# Tuning a nanobody against a barnacle armadillo repeat protein

The target is armadillo repeat-containing protein 2-like isoform X1 from the barnacle Amphibalanus amphitrite, possibly just one domain of it.

Target sequence: MLRKEHTECQIEVLRVFGNLTRWPAVREALADREDVSGDAPVVSRLVTLLDSDNRELVYTTVGVLINLMTDPGKRSDFNSFGGIDKLILVLEDFGYSDWQLAALVCKVLWNLAADTDDVGQVFSDQQADQLAVVLDEYLDDEVLFPESGLTAEEQQIAAMLRPLWEEFADVAASLLEKLDDSLESVASAAAATVPSESSKTA

The site is mostly helical and rich in acids. One stretch presents Asp129, Asp136 and Glu137 alongside the nonpolar Ala132 and Val133, with Asp140 in a following loop. Another contributes Leu176, Glu177, Asp180 and Leu183. The binder is a 113-residue nanobody that meets this surface with all three CDR loops and part of its framework.

Starting nanobody: DVQLQASGGGSVQAGGSLRLSCVASQNLSDFRIIGWYRQVPGSQRERVALIYRSSIRYAGSVEGRFTISRDNAKNSIYLQMNNLKPEDSAVYYCRASNLKAYWGQGTQVTVSS

In silico complex, binder last:
């Protein structure tokens, strides 16, 4: 049995499943089930697929997760299976090479935090800091799309990629602002001087 | 418009020390992330040391040897580099960002074996 044929079948099933999960009634029906096939929890299987080195499988899986993470119950399951750390790894591994995938990952992360102004209820401090640094670097368009120093071929590639990056940047900037606004408190400063006094305590 | 002025680079033998400085044209409290990157010709810029809130992050290759700090009164960001190695040779850039990123002009560090 060929691995390629199994993977292609998984991708097609995920595409159909992703389209169906756009509807709230379908998401609610799945919220009470362990697995569509009855073998393992759906969210647990999706988290496992994020480890794949097959870009199309990861891309399709993330697309399904966008819809599922609009459901608060599914967010809890996803977090318990370590899904957030895997999404951050996908973002770091594929971001510069695939802005479409990076944008979808940011949409899942946005949906995970959609119902709270306190991202600490969703992300650990370490996860939030790691995510903020990655997003800040990916938003630096002068490094990614320099105005000079590119060959004609490189300029052509950059022009094709920029619209995809702009879709990513819109979601990424909103997510970064949410991370920053929610975490206004000052933590211990090891080698840094006094942190911002913008914390709201009243 | 934000200006970042980097200085303190130079030539030093392996095992030596250098201290880089970067002066910003406005308060450092206006920035979310501040720090230092470096670039070897033909490679992409890489993180060296960053301050985000109270968190400090170092590249694994410099941890324990480099120390980032800031002086808000002087609008200055520093990088103390100890026990320098030839592989630390690069152009060092300071960076400060709050959605928009601003870069210093770079300062050359050369470590001879």
């Amino acid at each position: 049995m060929l691995r390629k044929e199994h993977t292609e079948c998984q991708i097609e099933v995920l595409r159909v499943f992703g389209n169906l999960t756009r509807w709230p009634a379908v998401r609610e029906a799945l919220a009470d089930r362990e697995d569509v096939s009855g073998d393992a929890p759906v969210v647990s299987r999706l988290v496992t697929l994020l480890d794949s080195d097959n870009r199309e499988l990861v891309y399709t899986t993330v697309g399904v997760l966008i819809n599922l993470m609009t459901d608060p119950g599914k967010r809890s399951d996803f977090n318990s299976f370590g899904g957030i750390d895997k999404l951050i790894l996908v973002l770091e591994d594929f971001g510069y090479s695939d802005w479409q995938l990076a944008a979808l990952v940011c949409k899942v992360l946005w949906n995970l935090a959609a119902d709270t102004d306190d991202v600490g209820q969703v992300f650990s401090d370490q996860q939030a800091d790691q995510l903020a640094v990655v997003l800040d670097e990916y938003l630096d368009d002068e490094v990614l799309f320099p105005e000079s120093g590119l060959t004609a071929e490189e300029q052509q590639i950059a022009a094709m990629l920029r619209p995809l990056w702009e879709e990513f940047a819109d979601v990424a900037a909103s997510l970064l602002e949410k991370l920053d606004d929610s975490l206004e408190s000052v933590a211990s400063a090891a080698a840094a001087t006094v942190p911002s006094e913008s914390s709201k305590t009243a | 418009d934000v200006q970042l002025q980097a200085s303190g680079g130079g030539s030093v033998q392996a095992g030596g020390s250098l201290r880089l400085s970067c002066v910003a044209s406005q308060n450092l409290s206006d920035f979310r992330i501040i720090g230092w990157y470096r670039q070897v010709p033909g490679s992409q810029r890489e993180r060296v040391a960053l301050i985000y809130r109270s968190s400090i992050r170092y590249a694994g290759s410099v941890e324990g040897r480099f120390t980032i700090s800031r002086d808000n009164a002087k609008n200055s960001i520093y990088l103390q580099m100890n026990n320098l190695k030839p592989e630390d040779s690069a152009v060092y850039y300071c960076r400060a960002s709050n959605l928009k990123a601003y870069w210093g002009q770079g300062t050359q560090v050369t470590v001879s074996s």

Every structure and binding outcome here is a computational prediction, with nothing measured. Residues are numbered sequentially along each chain, without an antibody numbering scheme. Each trial makes one mutation in the parent, meaning the best design so far.

Trial 1. Should Ile33Arg be avoided? The binder's Ile33, in CDR1, rests against the target's Val133 and Asp136. Result: not necessarily, as it is predicted to be neutral. Arg33 forms salt bridges with Asp136 and Asp180 and reaches Leu176, but it leaves Val133, and the binder shifts and sheds some packing elsewhere. Gains and losses seem to cancel, so the parent stays.

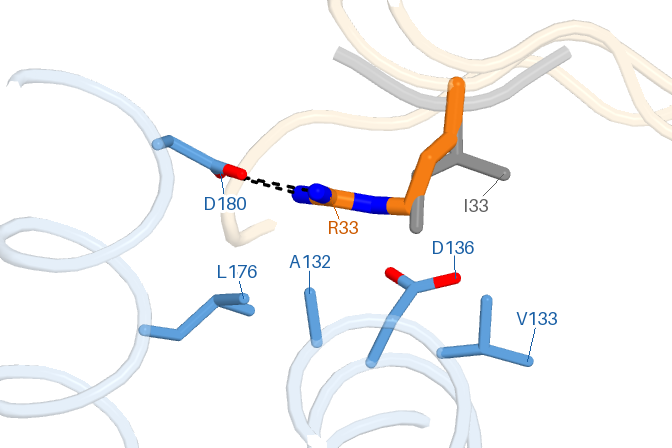
Ile33Arg near the target's Val133, Asp136 and Asp180, with the old side chain gray, the new one orange and target residues blue. These views use one predicted model apiece and draw its polar contacts as dashes; the text goes by what most predictions agree on, which may be fewer bonds.

Trial 2. How is Arg57Leu expected to compare with the parent? Arg57, in CDR2, only grazes the target's Gln126, Asp129, Gln130 and Val133. Result: binding is likely improved. Leu57 packs against Asp129, while the binder's Tyr52 gains a hydrogen bond to Asp180 and its Lys100 a salt bridge to Glu142. A compact side chain may settle better than a long one that had found no charged partner. Leu57 is carried forward.

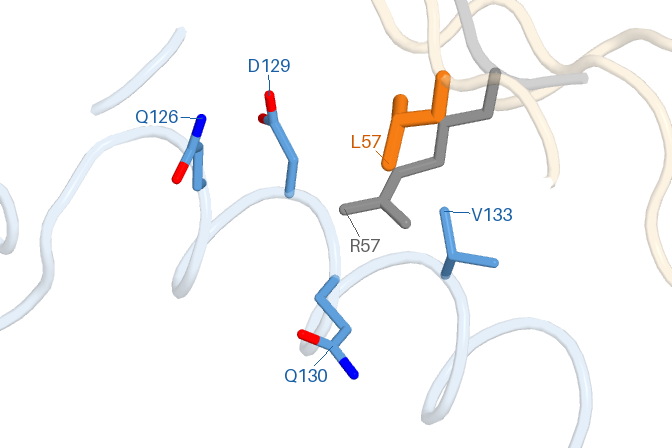
Arg57Leu beside the target's Gln126, Asp129, Gln130 and Val133.

Trial 3. Does Ser97Arg strengthen binding? Ser97, in CDR3, hydrogen bonds to the target's Asp136. Result: no, predicted binding gets far weaker. The model no longer places the nanobody with confidence. Arginine suits an acidic surface in charge, but it is probably too large for this spot. Ser97 stays.

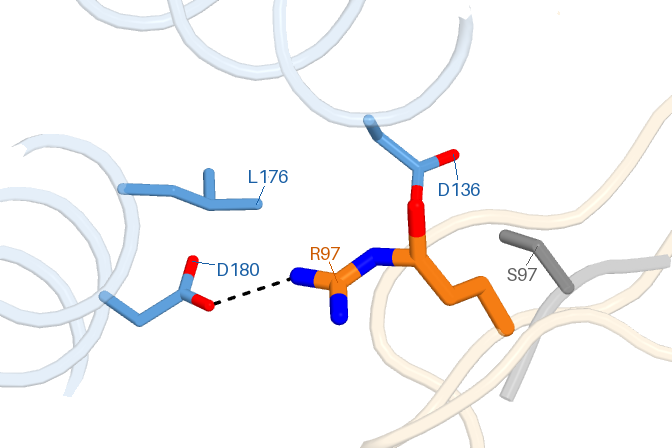
Ser97Arg with the target's Asp136, Leu176 and Asp180.

Trial 4. Should Tyr52Lys be avoided? Tyr52, in CDR2, lies against the target's Asp129, Ala132 and Leu183 and hydrogen bonds to Asp180. Result: yes, predicted binding drops sharply. No reliable pose emerges. The surroundings are partly nonpolar, and burying a charge there may cost more than the nearby acids repay. The mutation is discarded.

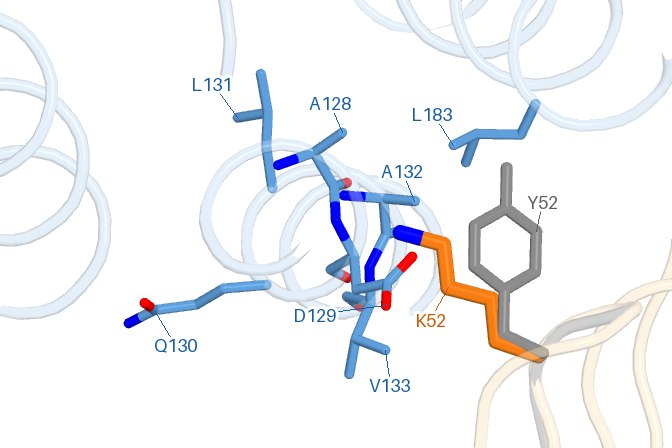
Tyr52Lys laid onto the parent's pose, near the target's Asp129, Ala132, Val133 and Leu183.

Trial 5. What binding outcome is expected from Arg53Asp? Arg53, in CDR2, hydrogen bonds to the backbone of the target's Asp180 and Leu183 and packs against Leu183 and Glu184. Result: binding is likely much impaired. The binder's placement becomes uncertain, plausibly because Asp180 and Glu184 repel the new negative charge. The parent is unchanged.

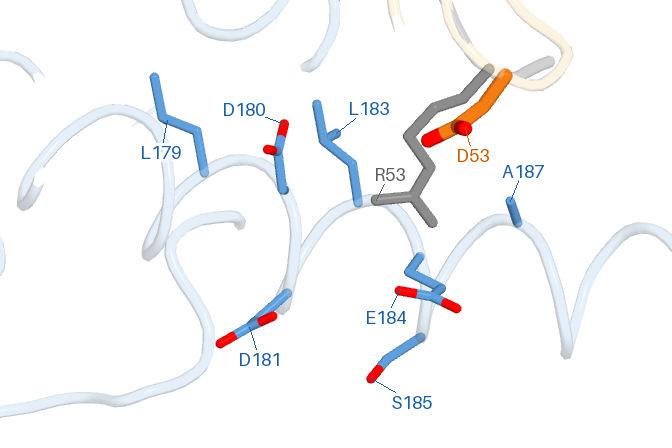
Arg53Asp laid onto the parent's pose, near the target's Asp180, Leu183 and Glu184.

Trial 6. Does Tyr52Leu strengthen binding? Tyr52 still touches the target's Asp129, Ala132 and Leu183, with its hydrogen bond to Asp180. Result: yes, modelled binding is stronger. Leu52 sits against Asp129 and Val133, and the pose shifts. The binder's Ile33 reaches Ala132, Ser54 reaches Asp125, and Arg53 trades its hydrogen bond to the Asp180 backbone for a salt bridge. Arg53 also leaves Glu184, and Leu57 leaves Asp129. Taken with the lysine trial, this suggests that position 52 prefers a compact, nonpolar side chain. Leu52 joins the parent.

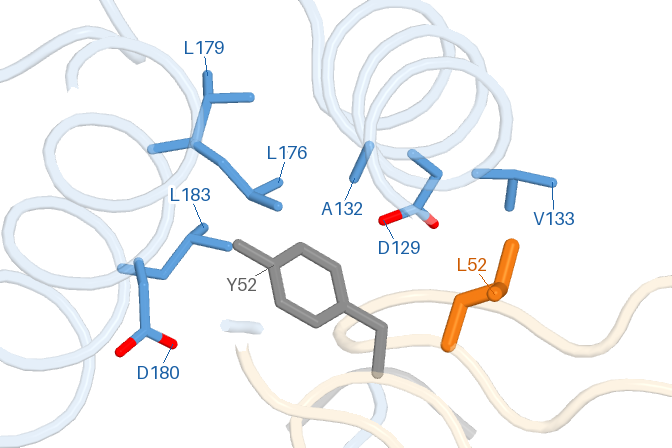
Tyr52Leu among the target's Asp129, Ala132, Val133 and Leu183.

Trial 7. Should Ser55Tyr be avoided? Ser55, in CDR2, hydrogen bonds to the target's Asp129 through both backbone and side chain. Result: yes, predicted binding drops. Tyr55 leans on Gln126 and Asp129 but makes neither bond, and the shifted binder loses the salt bridge from its Lys100 to Glu142. Extra packing seems a poor substitute for well-placed hydrogen bonds. Ser55 is retained.

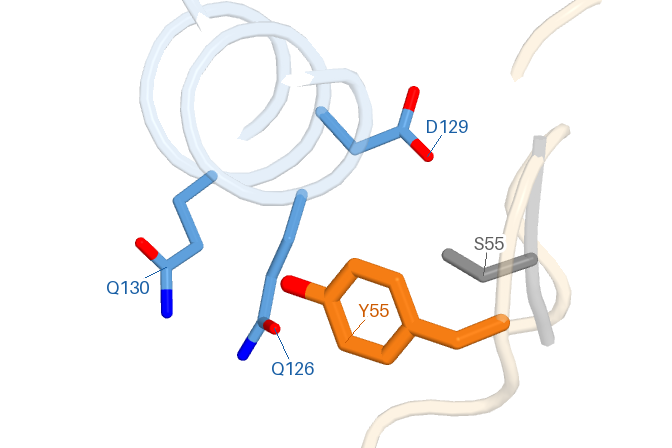
Ser55Tyr beside the target's Gln126, Asp129 and Gln130.

Trial 8. How is Ser29Asp expected to compare with the parent? Ser29, in CDR1, has no lasting contact with the target. Result: binding is likely comparable. Asp29 makes no steady contact either, so its charge is presumably too distant to matter. The parent stands.

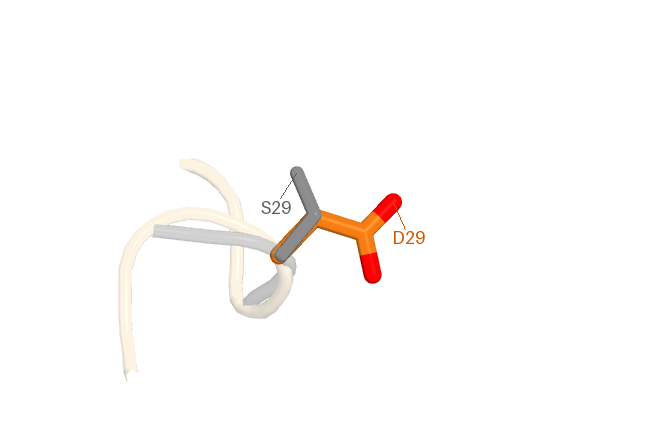
Ser29Asp, with no target residue close enough to draw.

Trial 9. Does Arg95Ile strengthen binding? Arg95, in CDR3, forms salt bridges with the target's Asp136 and Asp140 and hydrogen bonds to the Asp136 backbone. Result: no, computed binding gets far weaker. The nanobody adopts a different pose, with Ile95 making no consistent contact. Isoleucine can replace none of those polar bonds, which probably anchor the binder. Arg95 stays.

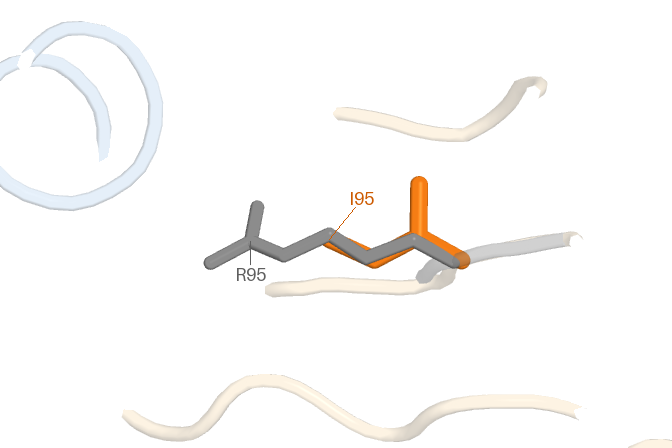
Arg95Ile with the parent laid onto the new pose and no target residue close enough to draw.

Trial 10. Should Lys100Gly be avoided? Lys100, in CDR3, forms a salt bridge with the target's Glu142. Result: yes, predicted binding falls steeply. The pose shifts, leaving Gly100 just brushing Asp180, Leu183 and Glu184. The binder's Ser54 also loses Asp125, and its Leu99 loses Glu177. The missing charge or a floppier loop could be responsible. Lys100 is kept.

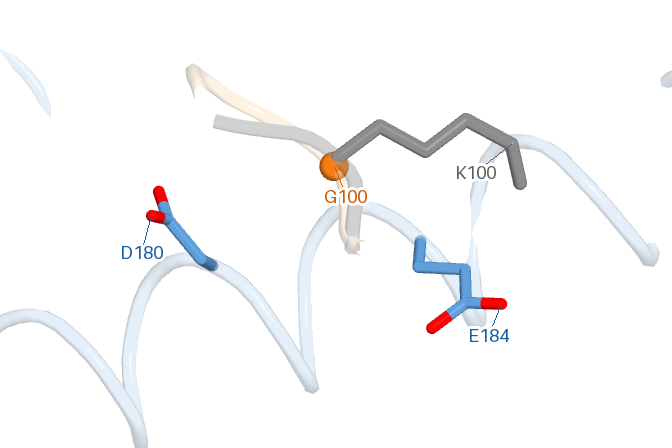
Lys100Gly near the target's Asp180 and Glu184, with the parent laid onto the new pose.

Trial 11. What binding outcome is expected from Ile34Val? Ile34, in CDR1, does not steadily touch the target. Result: binding is likely similar to the parent's. Val34 also stays out of the interface, and trimming one carbon here appears harmless. The mutation is not carried forward.

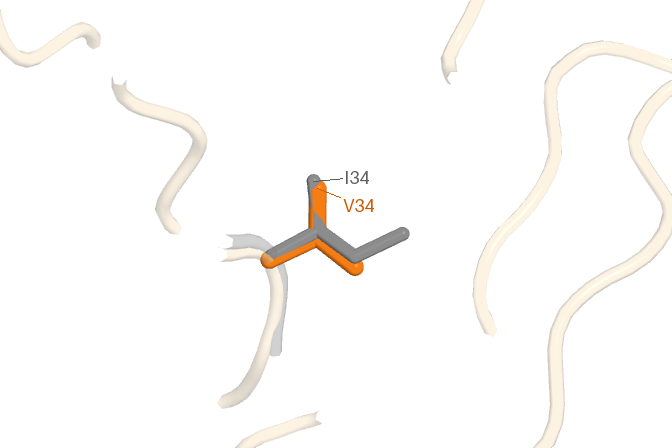
Ile34Val, with no target residue near enough to show.

Trial 12. Does Lys100Ser strengthen binding? The parent's Lys100 still pairs with the target's Glu142. Result: no, predicted binding is much weaker. The binder docks differently, with Ser100 only skimming Asp180. Since serine fares as badly as glycine, flexibility alone is an unlikely cause, and lysine's charge or length probably matters. The parent is unchanged.

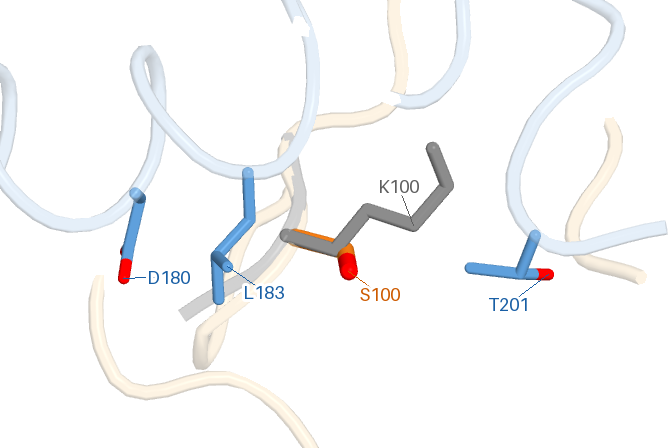
Lys100Ser near the target's Asp180, Leu183 and Thr201, with the parent laid onto the new pose.

Trial 13. Should Ser54Tyr be avoided? Ser54, in CDR2, touches the target's Asp125 and hydrogen bonds to Asp129 through backbone and side chain. Result: no, it boosts predicted binding. Tyr54 keeps the backbone bond and spreads across Asp125, Asp129 and Leu183, while the backbone of the binder's Arg53 gains a bond to Asp129. The ring's broader packing likely outweighs the lost serine bond. The Lys100 salt bridge to Glu142 disappears too, so that bridge alone may not explain lysine's value. Tyr54 is carried forward.

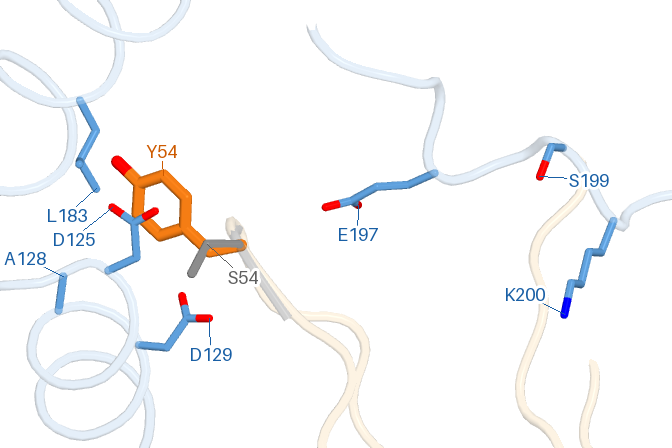
Ser54Tyr with the target's Asp125, Asp129 and Leu183.

Trial 14. How is Ser97Asn expected to compare with the parent? Ser97 retains its hydrogen bond to the target's Asp136. Result: binding is likely impaired. Asn97 makes that bond too and packs against Asp136, but the pose shifts and the binder's Leu99 comes away from Ala173. With asparagine harmful and arginine far more so, space here looks tight. Ser97 remains.

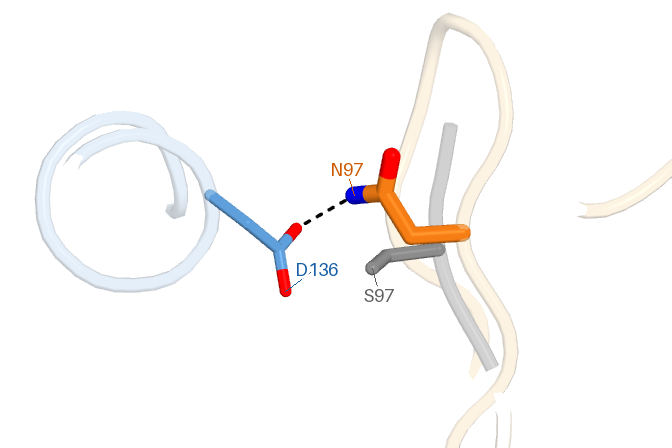
Ser97Asn beside the target's Asp136.

Trial 15. Does Leu99Ile strengthen binding? Leu99, in CDR3, nestles against the target's Ala173, Leu176 and Glu177. Result: no, predicted binding stays about the same. Ile99 keeps the first two contacts, and the binder's Tyr54 slips off Leu183 as the pose shifts. The exact shape at position 99 seems to matter little. The parent stands.

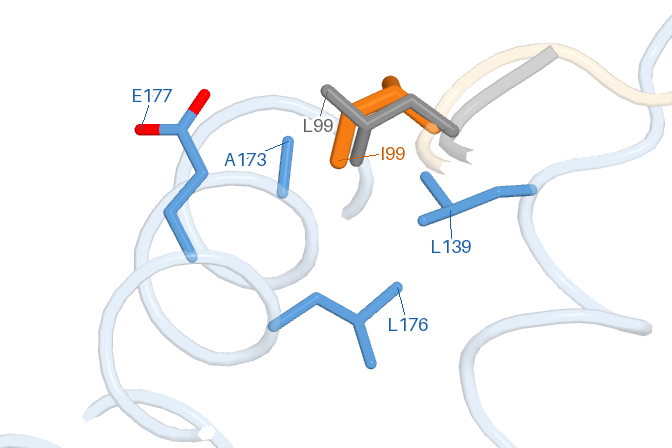
Leu99Ile near the target's Ala173, Leu176 and Glu177.

Trial 16. Should Arg53Lys be avoided? Arg53 now packs against the target's Leu183 and hydrogen bonds to Asp129 through its own backbone. Result: not necessarily, as the modelled effect is neutral. Lys53 preserves both contacts despite a shift in pose, presumably because neither needs arginine's tip. Arg53 stays.

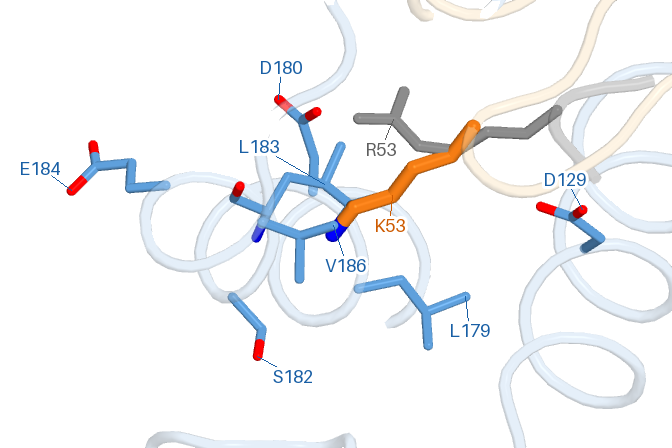
Arg53Lys with the target's Asp129, Asp180, Leu183 and Glu184.

Trial 17. What binding outcome is expected from Arg53His? The parent's Arg53 has the same contacts with the target's Asp129 and Leu183. Result: binding is likely comparable. The pose shifts, yet His53 keeps both. Histidine is mostly uncharged, so positive charge looks optional here, whereas aspartate's negative charge was poorly tolerated in an earlier parent. The mutation is set aside.

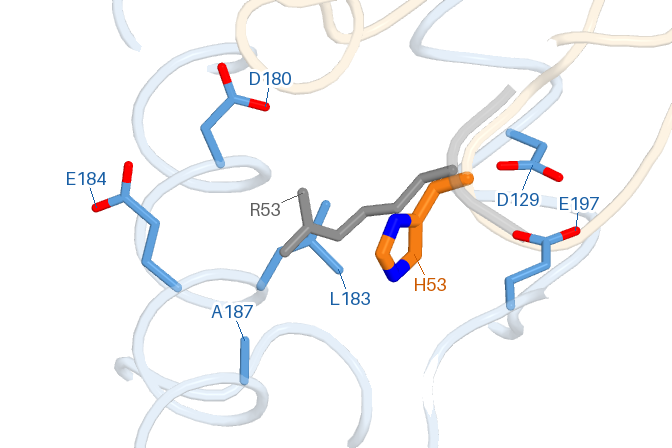
Arg53His with the target's Asp129, Asp180, Leu183 and Glu184.

Trial 18. Does Leu99His strengthen binding? Leu99 lies against the target's Ala173, Leu176 and Glu177. Result: no, computed binding hardly changes. The pose shifts and His99 holds no steady contact. The contacts don't explain why this costs so little, unless that packing contributes only modestly. Leu99 is kept.

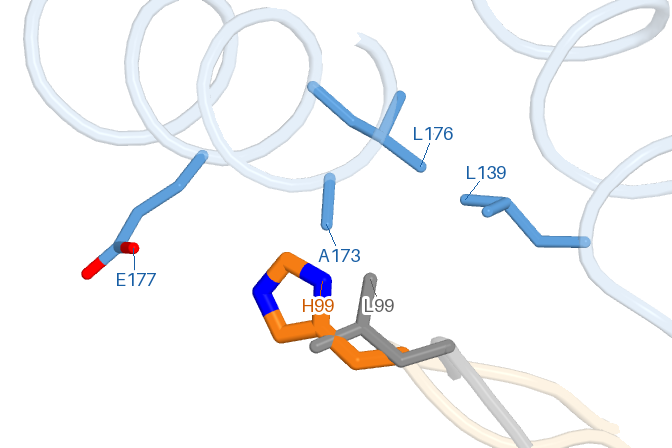
Leu99His near the target's Ala173, Leu176 and Glu177.

The best design overall comes from trial 13 and carries Tyr52Leu, Ser54Tyr and Arg57Leu, all in CDR2. It is predicted to bind far better than the starting nanobody, with a confidently modelled interface.

Final nanobody: DVQLQASGGGSVQAGGSLRLSCVASQNLSDFRIIGWYRQVPGSQRERVALILRYSILYAGSVEGRFTISRDNAKNSIYLQMNNLKPEDSAVYYCRASNLKAYWGQGTQVTVSS

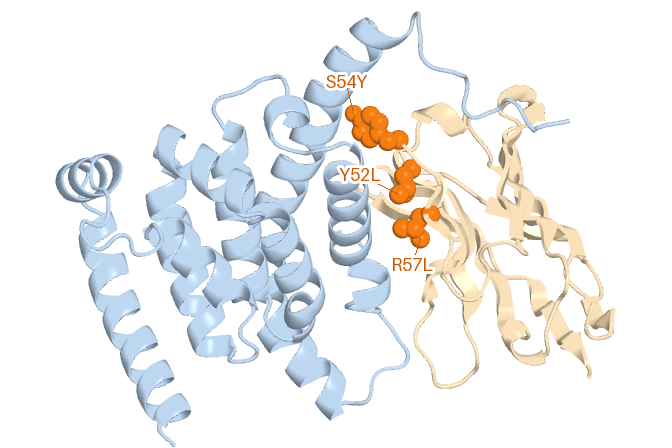
The final complex, with the target pale blue, the binder pale orange and the side chains that differ from the start as orange spheres.

So what does this target want from a binder? In CDR3, the predictions favor Arg95 paired with the target's Asp136 and Asp140, a small Ser97 bonded to Asp136, and lysine at position 100, though its role is not fully explained. In CDR2, they favor leucine at 52 against the target's Val133, tyrosine at 54 spanning Asp125 to Leu183, Ser55 bonded to Asp129, and leucine over arginine at 57. The binder's Arg32, Tyr37, Arg47, Leu50 and Trp103 also line the modelled interface, but none was tested. Positions 29, 33, 34 and 99 tolerate the mutations tried, and 53 accepts lysine or histidine.

The predictions argue against an acid at 53, lysine at 52, extra bulk at 55 or 97, and giving up Arg95 or Lys100. Acidic as this surface is, none of the added positive charges improves predicted binding. The gains come from fitting uncharged side chains around the target's Asp129, Val133 and Leu183.